# A helical minibinder against EthD

An arginine projects from the middle of a mostly helical patch on EthD, the ethyl tert-butyl ether degradation protein of Alphaproteobacteria. An aspartate lies toward one end of this patch, and a histidine and a glutamate toward the other. Facing it is a 90-residue minibinder. All structures and binding outcomes here are computer predictions, not measurements.

Target sequence: MLTRTAIYEGTVRDGRDEEFFRRVRDELEPFWRRFPGVTAVRVQRLVSKDADARPIAMILEMDFPDQAALDACLASSIRPESHAATEAVMQMFDGRFYHLVSAAHGLDVAG

Starting binder: GLRERAREIGRPVVIEDFLEMIEALGRLAEASGDEERAAELKAMAEEAFARYIRSLPGLSEEEKEEYAREASEMVEEFFREILERIRRRR

Predicted complex (target, then binder):
């Protein structure tokens, strides 16, 4: 399993946190649900961080069964189609976002 | 490379998504092991990038032509290497 993670490094403009996450939910999540080959999407709002860590406002994770599924998604036109909505929502965000891809396996816990 | 060139013209994050799309099409072409499929994916990459360049605001027609020519050369070289690897595996 591969997970593609988008790190939104930066800050949401003062007083706009709730509007920002509302627009993510209403305007961006509908696109992310349509990404081909994706098996799970996790939209994560930071609750806390270590004092010396970089500011991060949001983490987006998408799971794919293998490299071929991920590449089919990255080759799709759905991502460019989402760009206008993304740019509009990101006007409230001072920073940048970037992507990481990781190979993942789960550990069973509590038995 | 291509990402560095796109940044020199001051384009937003959107250019990175197109470059990532081109690279993903290349990986799909190589994984297919099929020259016809690779040629189809190359054509998709060329078309997508050309449409993106034509849509860019703030560039003169001369700048669009120059950038499009450089991007086409990069896609051509990138897929040429992929096609050579496919042919060697037959």
């Amino acid at each position: 399993m591969l997970t593609r993670t988008a790190i939104y490094e930066g800050t949401v403009r003062d007083g706009r946190d709730e509007e920002f996450f509302r627009r993510v939910r209403d305007e961006l999540e509908p696109f992310w649900r349509r990404f081909p080959g994706v098996t799970a999407v996790r939209v994560q709002r930071l609750v806390s961080k270590d004092a010396d860590a970089r500011p991060i406002a949001m983490i987006l994770e998408m799971d794919f069964p293998d490299q071929a599924a991920l590449d089919a998604c990255l080759a799709s036109s759905i991502r460019p189609e989402s760009h206008a909505a993304t740019e509009a929502v990101m006007q409230m965000f001072d920073g940048r976002f970037y992507h990481l891809v990781s190979a993942a396996h789960g550990l069973d816990v509590a038995g | 490379g291509l990402r560095e060139r796109a940044r020199e013209i001051g384009r937003p994050v959107v250019i990175e998504d197109f470059l990532e799309m081109i690279e993903a099409l290349g990986r799909l072409a190589e994984a297919s092991g099929d020259e016809e499929r690779a040629a189809e994916l190359k054509a998709m990459a060329e078309e997508a990038f050309a449409r993106y360049i034509r849509s860019l605001p703030g560039l003169s027609e001369e700048e669009k032509e120059e950038y499009a020519r450089e991007a086409s050369e990069m896609v051509e070289e990138f897929f040429r290497e992929i096609l050579e690897r496919i042919r060697r595996r037959r």

That arginine, target Arg79, forms salt bridges with Asp17 and Glu20 on the binder's helix 2. Binder Asp17 also hydrogen-bonds to target His83, and Glu20 pairs with target Arg4. Farther along the helix, Met21, Ala24 and Leu25 surround target Ala75, while Arg27 and Leu28 meet target Asp71.

Every substitution is made in the binder, and each candidate derives from the running best, initially the starting design.

## The surface around target Ala75

With lysine in place of Met21 and alanine in place of Leu25, the first candidate is predicted to underperform the starting design. Both original side chains cover target Ala75, and the variant has no reliable pose. Adding a charge while shrinking its neighbor may suit this nonpolar surface poorly.

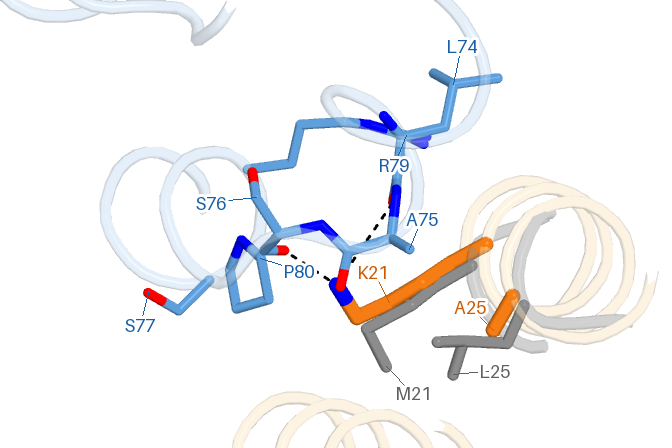
Lysine in place of Met21 and alanine in place of Leu25 near target Leu74 and Ala75, with old side chains gray, new ones orange and target residues blue. Throughout, dashed lines are the polar contacts of just the one model drawn; the text follows the consensus of the predictions, so the two can differ.

Glutamine in place of Met44, on helix 3: predicted binding improves over the running best. Methionine makes no lasting contact, whereas the new amide hydrogen-bonds to the backbone of target Ala75, a plausible source of the gain. Gln44 is carried forward.

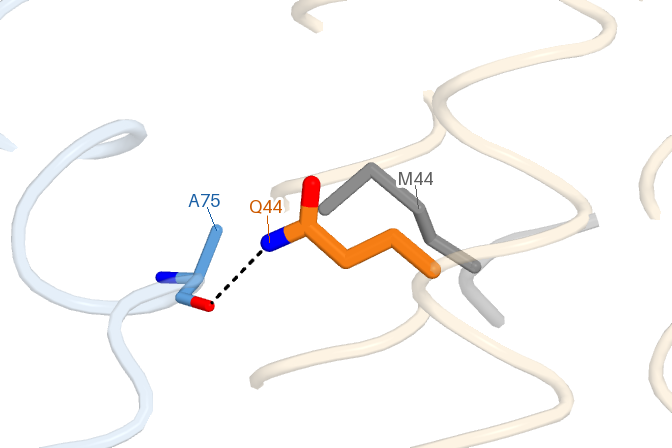
Glutamine in place of Met44, beside target Ala75.

The complex bearing methionine in place of Arg27, arginine in place of Leu28 and isoleucine in place of Gln44 is likely far looser than with the running best. Its pose is uncertain. The side chains that supplied a salt bridge to target Asp71 and a hydrogen bond to target Ala75 are both gone, and either loss could matter.

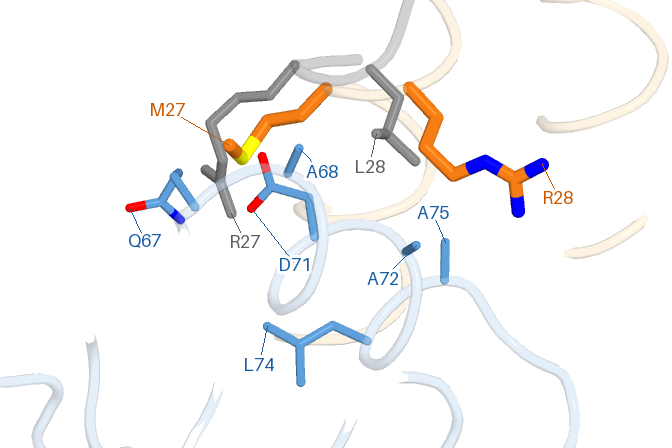
Methionine in place of Arg27 and arginine in place of Leu28, near target Asp71.

A candidate with glutamine in place of Met21 and isoleucine in place of Leu25 is predicted to outperform the running best. Both positions still rest against target Ala75, and Gln21 adds hydrogen bonds to the backbone of target Ala75 and Ser76, suggesting that exposed main chain here welcomes an amide. Binder Tyr52 also gains a hydrogen bond to target Glu87, while Gln44 loses its own. Both substitutions are kept and share the credit.

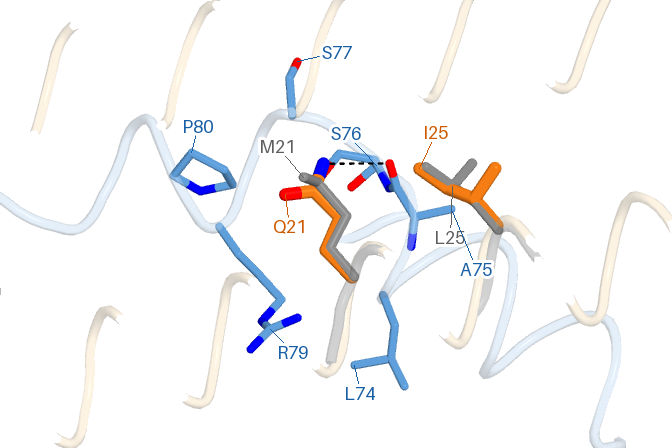
Glutamine in place of Met21 and isoleucine in place of Leu25, near target Ala75 and Ser76.

Methionine in place of Gln21 and glycine in place of Arg27: modelled binding deteriorates sharply. The binder shifts, and Met21 meets target Pro80 instead of bonding to backbone. Binder positions 24, 27 and 28 all leave target Asp71, and Asp17 loses its bond to target His83. Glycine may also weaken the helix.

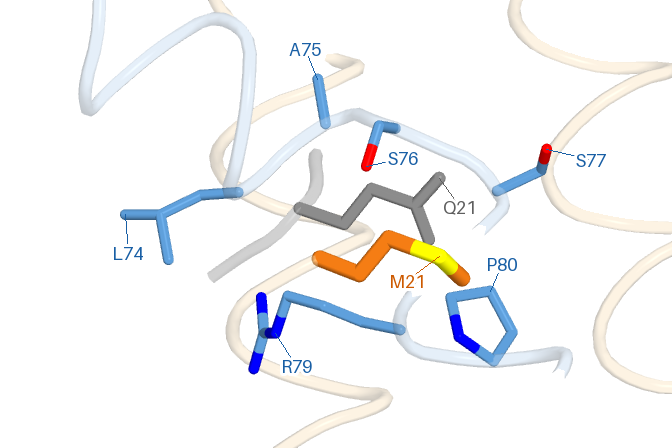
Methionine in place of Gln21, near target Ala75, Ser76 and Pro80.

With alanine in place of Val14, glutamate in place of Asp17, arginine in place of Gln21 and alanine in place of Ile25, the complex is likely much looser. Arg21 preserves the backbone hydrogen bonds, so these alone seem insufficient. The cost may lie in the lost salt bridge from position 17 to target Arg79, or in thinner packing around target Ala75.

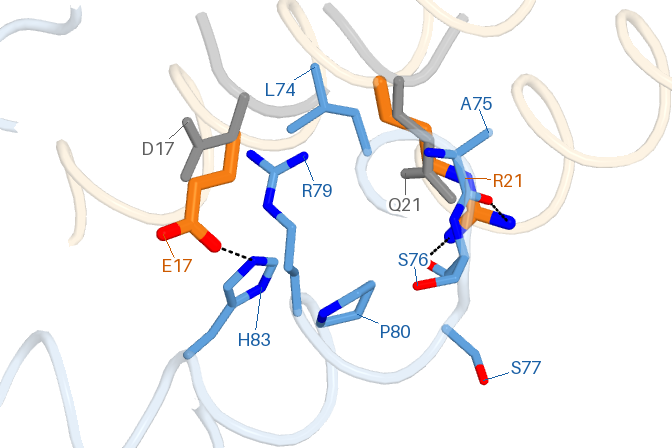
Arginine in place of Gln21 and glutamate in place of Asp17, near target Ala75, Arg79 and His83.

The candidate with phenylalanine in place of Gln21 and arginine in place of Phe78 is expected to fall far short of the running best. The new ring touches target Ala75 but cannot replace the amide's hydrogen bonds. Position 78, on helix 4, has no stable target contact, so any effect there may act through the binder's fold.

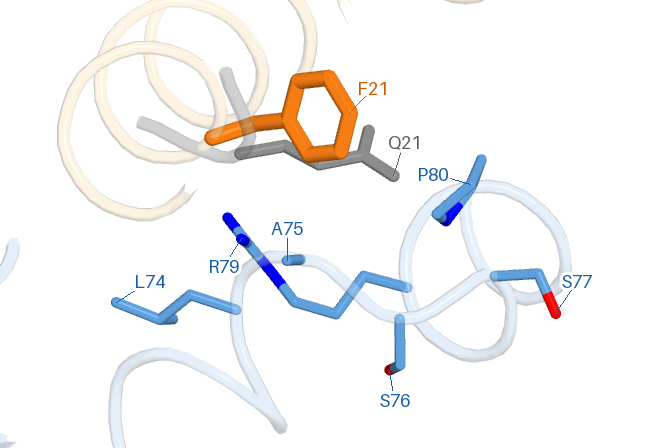
Phenylalanine in place of Gln21, near target Ala75 and Ser76.

## The flanks at target Asp71 and Phe97

Phenylalanine in place of Leu28: predicted binding weakens. Leucine lies against target Asp71, and the ring finds no lasting contact. This lone substitution suggests that a rigid aromatic group fits the edge poorly.

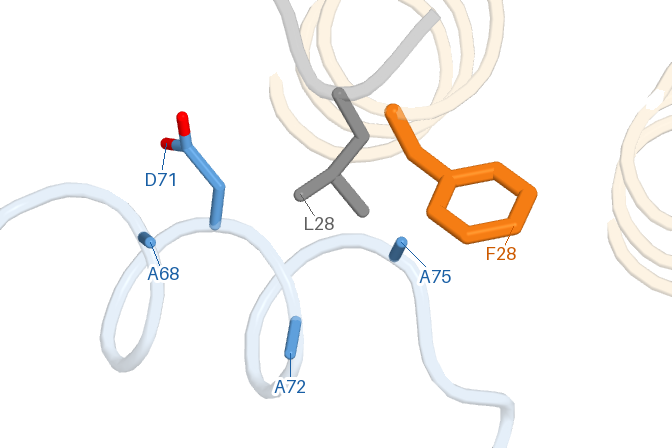
Phenylalanine in place of Leu28, near target Asp71 and Ala72.

With isoleucine in place of Val13, phenylalanine in place of Ala50, lysine in place of Pro57 and valine in place of Ile82, the complex is likely about as tight as before. Ile13 touches target Phe97 as valine does, and the other positions stay off the target. None is carried forward.

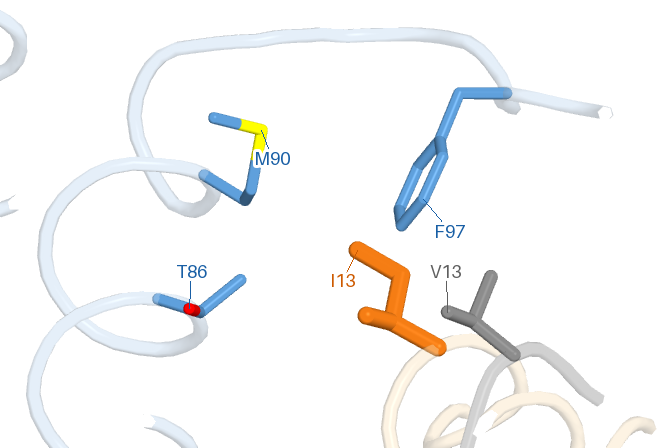
Isoleucine in place of Val13, near target Met90 and Phe97.

## The salt bridges and their neighbors

A candidate combining glutamine in place of Val14, tryptophan in place of both Asp17 and Glu20, and histidine in place of Arg27 is predicted to underperform by a wide margin. No dependable pose emerges. The charged partners of target Arg4, Arg79 and Asp71 are removed together, probably sacrificing the charge match along the helix.

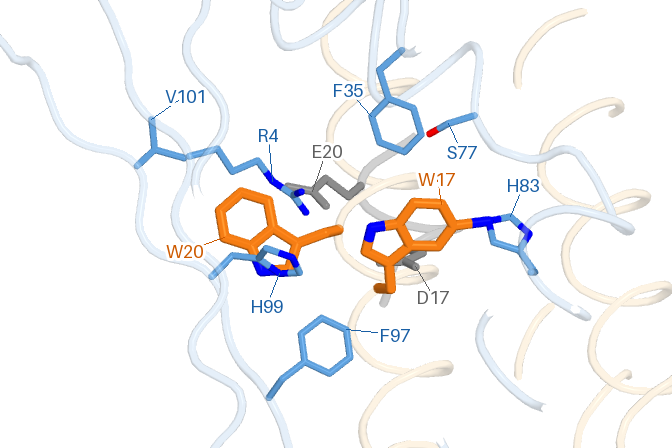
Tryptophan in place of both Asp17 and Glu20, with target Arg4, His83 and Phe97.

Isoleucine in place of Arg11, leucine in place of Ala24, glutamate in place of Ile25 and valine in place of Arg27: computed binding deteriorates greatly, and the binder cannot be placed with confidence. Crowding at position 24, a charge beside target Ala75 and the missing partner for target Asp71 are all possible causes.

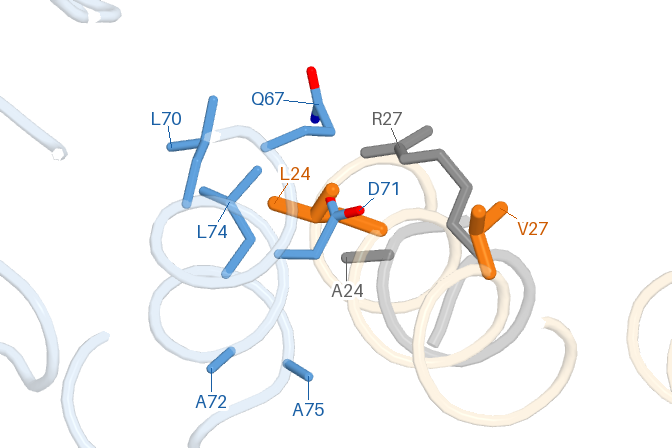
Leucine in place of Ala24 and valine in place of Arg27, laid onto the earlier pose near target Asp71 and Ala75.

The complex with methionine in place of Arg27 and threonine in place of Ala48 is likely far looser, and its geometry is unresolved. Ala48 only grazes target Pro80, whereas Arg27 pairs with target Asp71. Methionine offers length without charge, which points toward the salt bridge, although threonine may contribute.

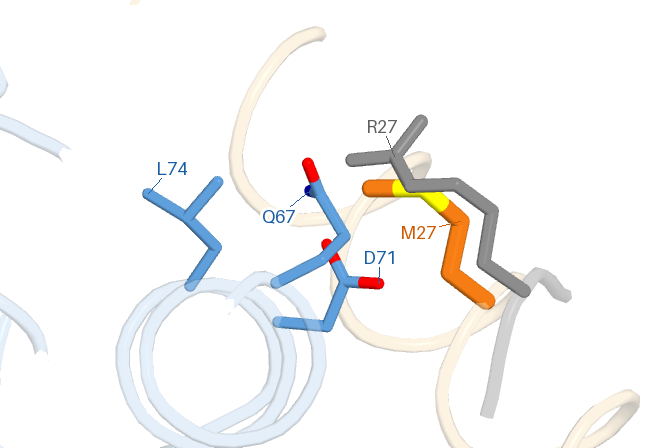
Methionine in place of Arg27, laid onto the earlier pose near target Asp71.

With histidine in place of Glu20, serine in place of Leu28 and valine in place of Leu41, the candidate is predicted to trail far behind the running best. It lacks a trustworthy pose. A mostly neutral histidine is presumably a poor substitute for the carboxylate between target Arg4 and Arg79, and both other substitutions remove nonpolar bulk.

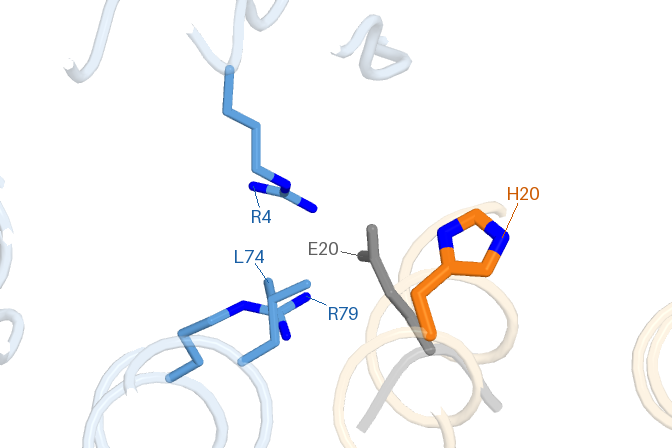
Histidine in place of Glu20, laid onto the earlier pose near target Arg4 and Arg79.

## From target His83 back to Asp71

Leucine in place of Ile15, glutamate in place of Asp17, methionine in place of Tyr52 and alanine in place of Glu70: predicted binding improves. Glu17 keeps the hydrogen bond to target His83 and lies against that residue, but gives up the salt bridge to target Arg79. Met52 loses the tyrosine's bond to target Glu87, and positions 15 and 70 remain off the target. The contacts do not readily explain the gain. All four substitutions are kept.

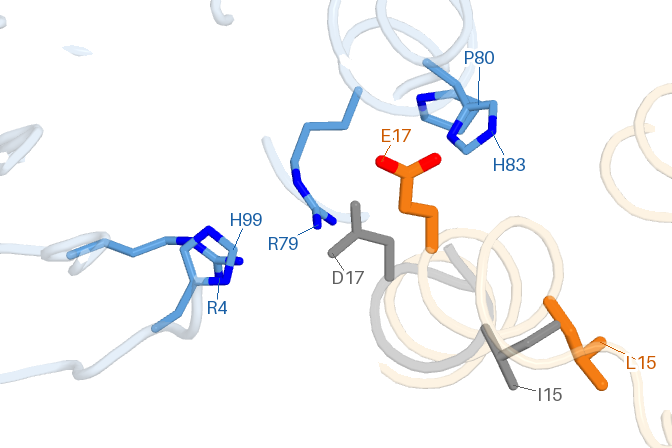
Glutamate in place of Asp17 and leucine in place of Ile15, with target Arg79 and His83.

The complex bearing histidine in place of Val13 is likely looser than with the new running best. Histidine reaches target Phe97, which valine no longer steadily touches, so the added contact leaves the decline unexplained.

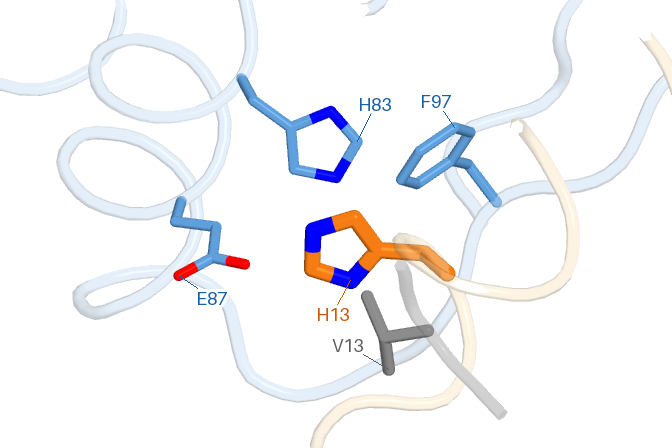
Histidine in place of Val13, near target His83, Glu87 and Phe97.

A candidate with tryptophan in place of Ala24 and histidine in place of Arg51 is expected to underperform severely, and has no convincing pose. Ala24 nestles among target Asp71, Leu74 and Ala75, while Arg51 makes no persistent contact. Lack of room for the indole is the likelier cause.

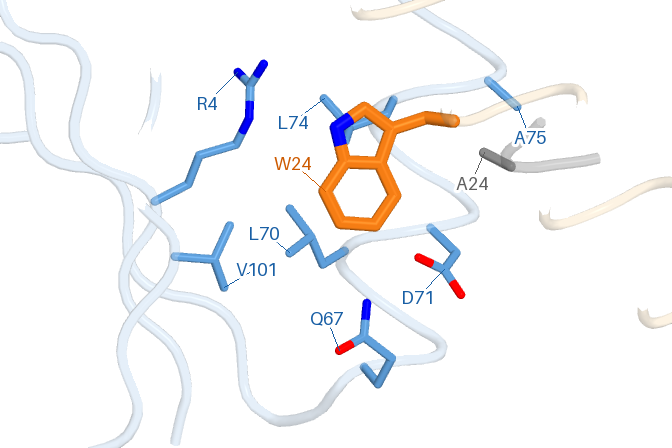
Tryptophan in place of Ala24, near target Asp71, Leu74 and Ala75.

Histidine in place of Val13, leucine in place of Ala38 and glutamine in place of Glu63: modelled binding declines. This time His13 hydrogen-bonds to target Glu87, while binder Glu17 loses its packing against target His83. The other two positions stay off the target. Again, a new contact from His13 accompanies a poorer prediction.

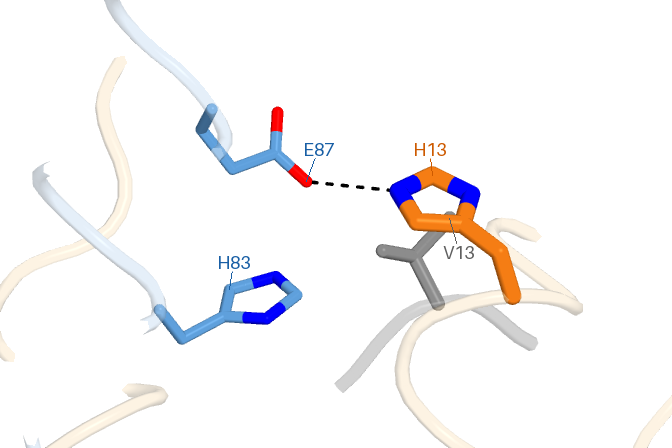
Histidine in place of Val13, near target His83 and Glu87.

With aspartate in place of Glu17, valine in place of Ile25 and arginine in place of Leu28, the complex is likely much looser, and its arrangement is uncertain. The shorter side chains may reach target His83 and Ala75 less well. Any attraction between Arg28 and target Asp71 apparently fails to compensate.

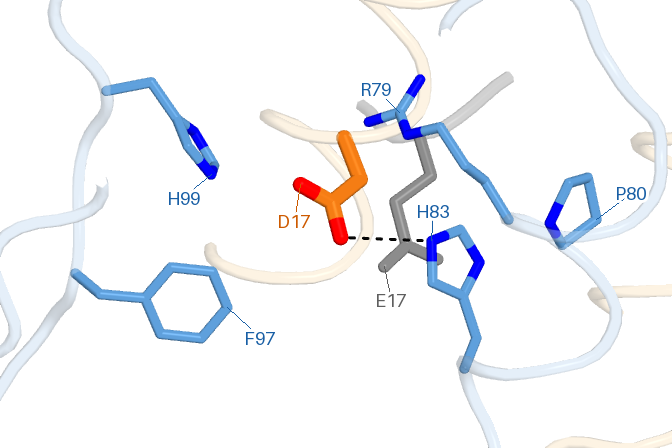
Aspartate in place of Glu17, near target Arg79 and His83.

The candidate with valine in place of Leu28 and leucine in place of both Ala38 and Lys42 is predicted to outperform the running best. Val28 maintains contact with target Asp71, while neither leucine on helix 3 engages the target. Elsewhere, binder Arg11 gains a salt bridge to target Glu87, Gln21 a hydrogen bond to target Ser77, and Met52 a contact with target Pro80, though Glu17 and Ala24 lose some packing. The three substitutions may together adjust how the binder sits, and all are kept.

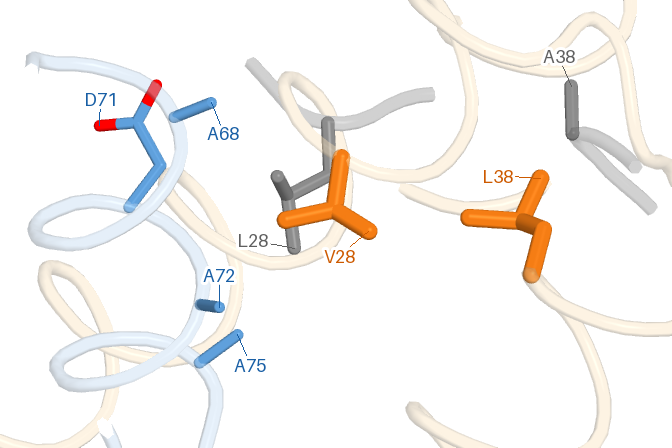
Valine in place of Leu28 and leucine in place of Ala38, with target Asp71, Ala72 and Ala75.

## The interface as a whole

This last candidate is the best overall, with a confidently modelled interface and predicted binding far better than that of the starting design.

Final binder: GLRERAREIGRPVVLEEFLEQIEAIGRVAEASGDEERLAELLAQAEEAFARMIRSLPGLSEEEKEEYARAASEMVEEFFREILERIRRRR

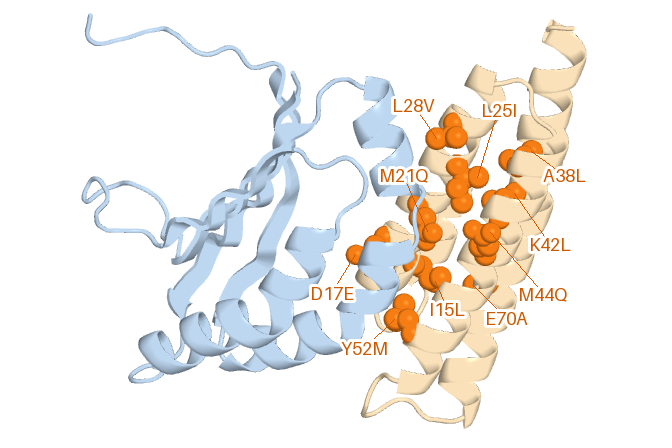
The final complex, with the target pale blue, the binder pale orange and side chains that differ from the start as orange spheres.

The predictions favor one binder helix that matches the target's charges: an acid at position 20 for target Arg4 and Arg79, and arginine at 27 for target Asp71. Between them, they favor glutamine at 21 for the target backbone at Ala75 and Ser76, a small alanine at 24, and an aliphatic side chain such as isoleucine at 25 over target Ala75.

At one end, valine or leucine at binder position 28 rests against target Asp71. At the other, binder Val14 and an acid at 17 meet target His83, supported by nonpolar Met52 and Leu56, while binder Arg11 pairs with target Glu87.

Single substitutions argue against phenylalanine at 28 and histidine at 13. The predictions also disfavor losing the charge at 20 or 27, enlarging 24, shortening 25 or putting arginine at 28, although that evidence comes only from combined substitutions.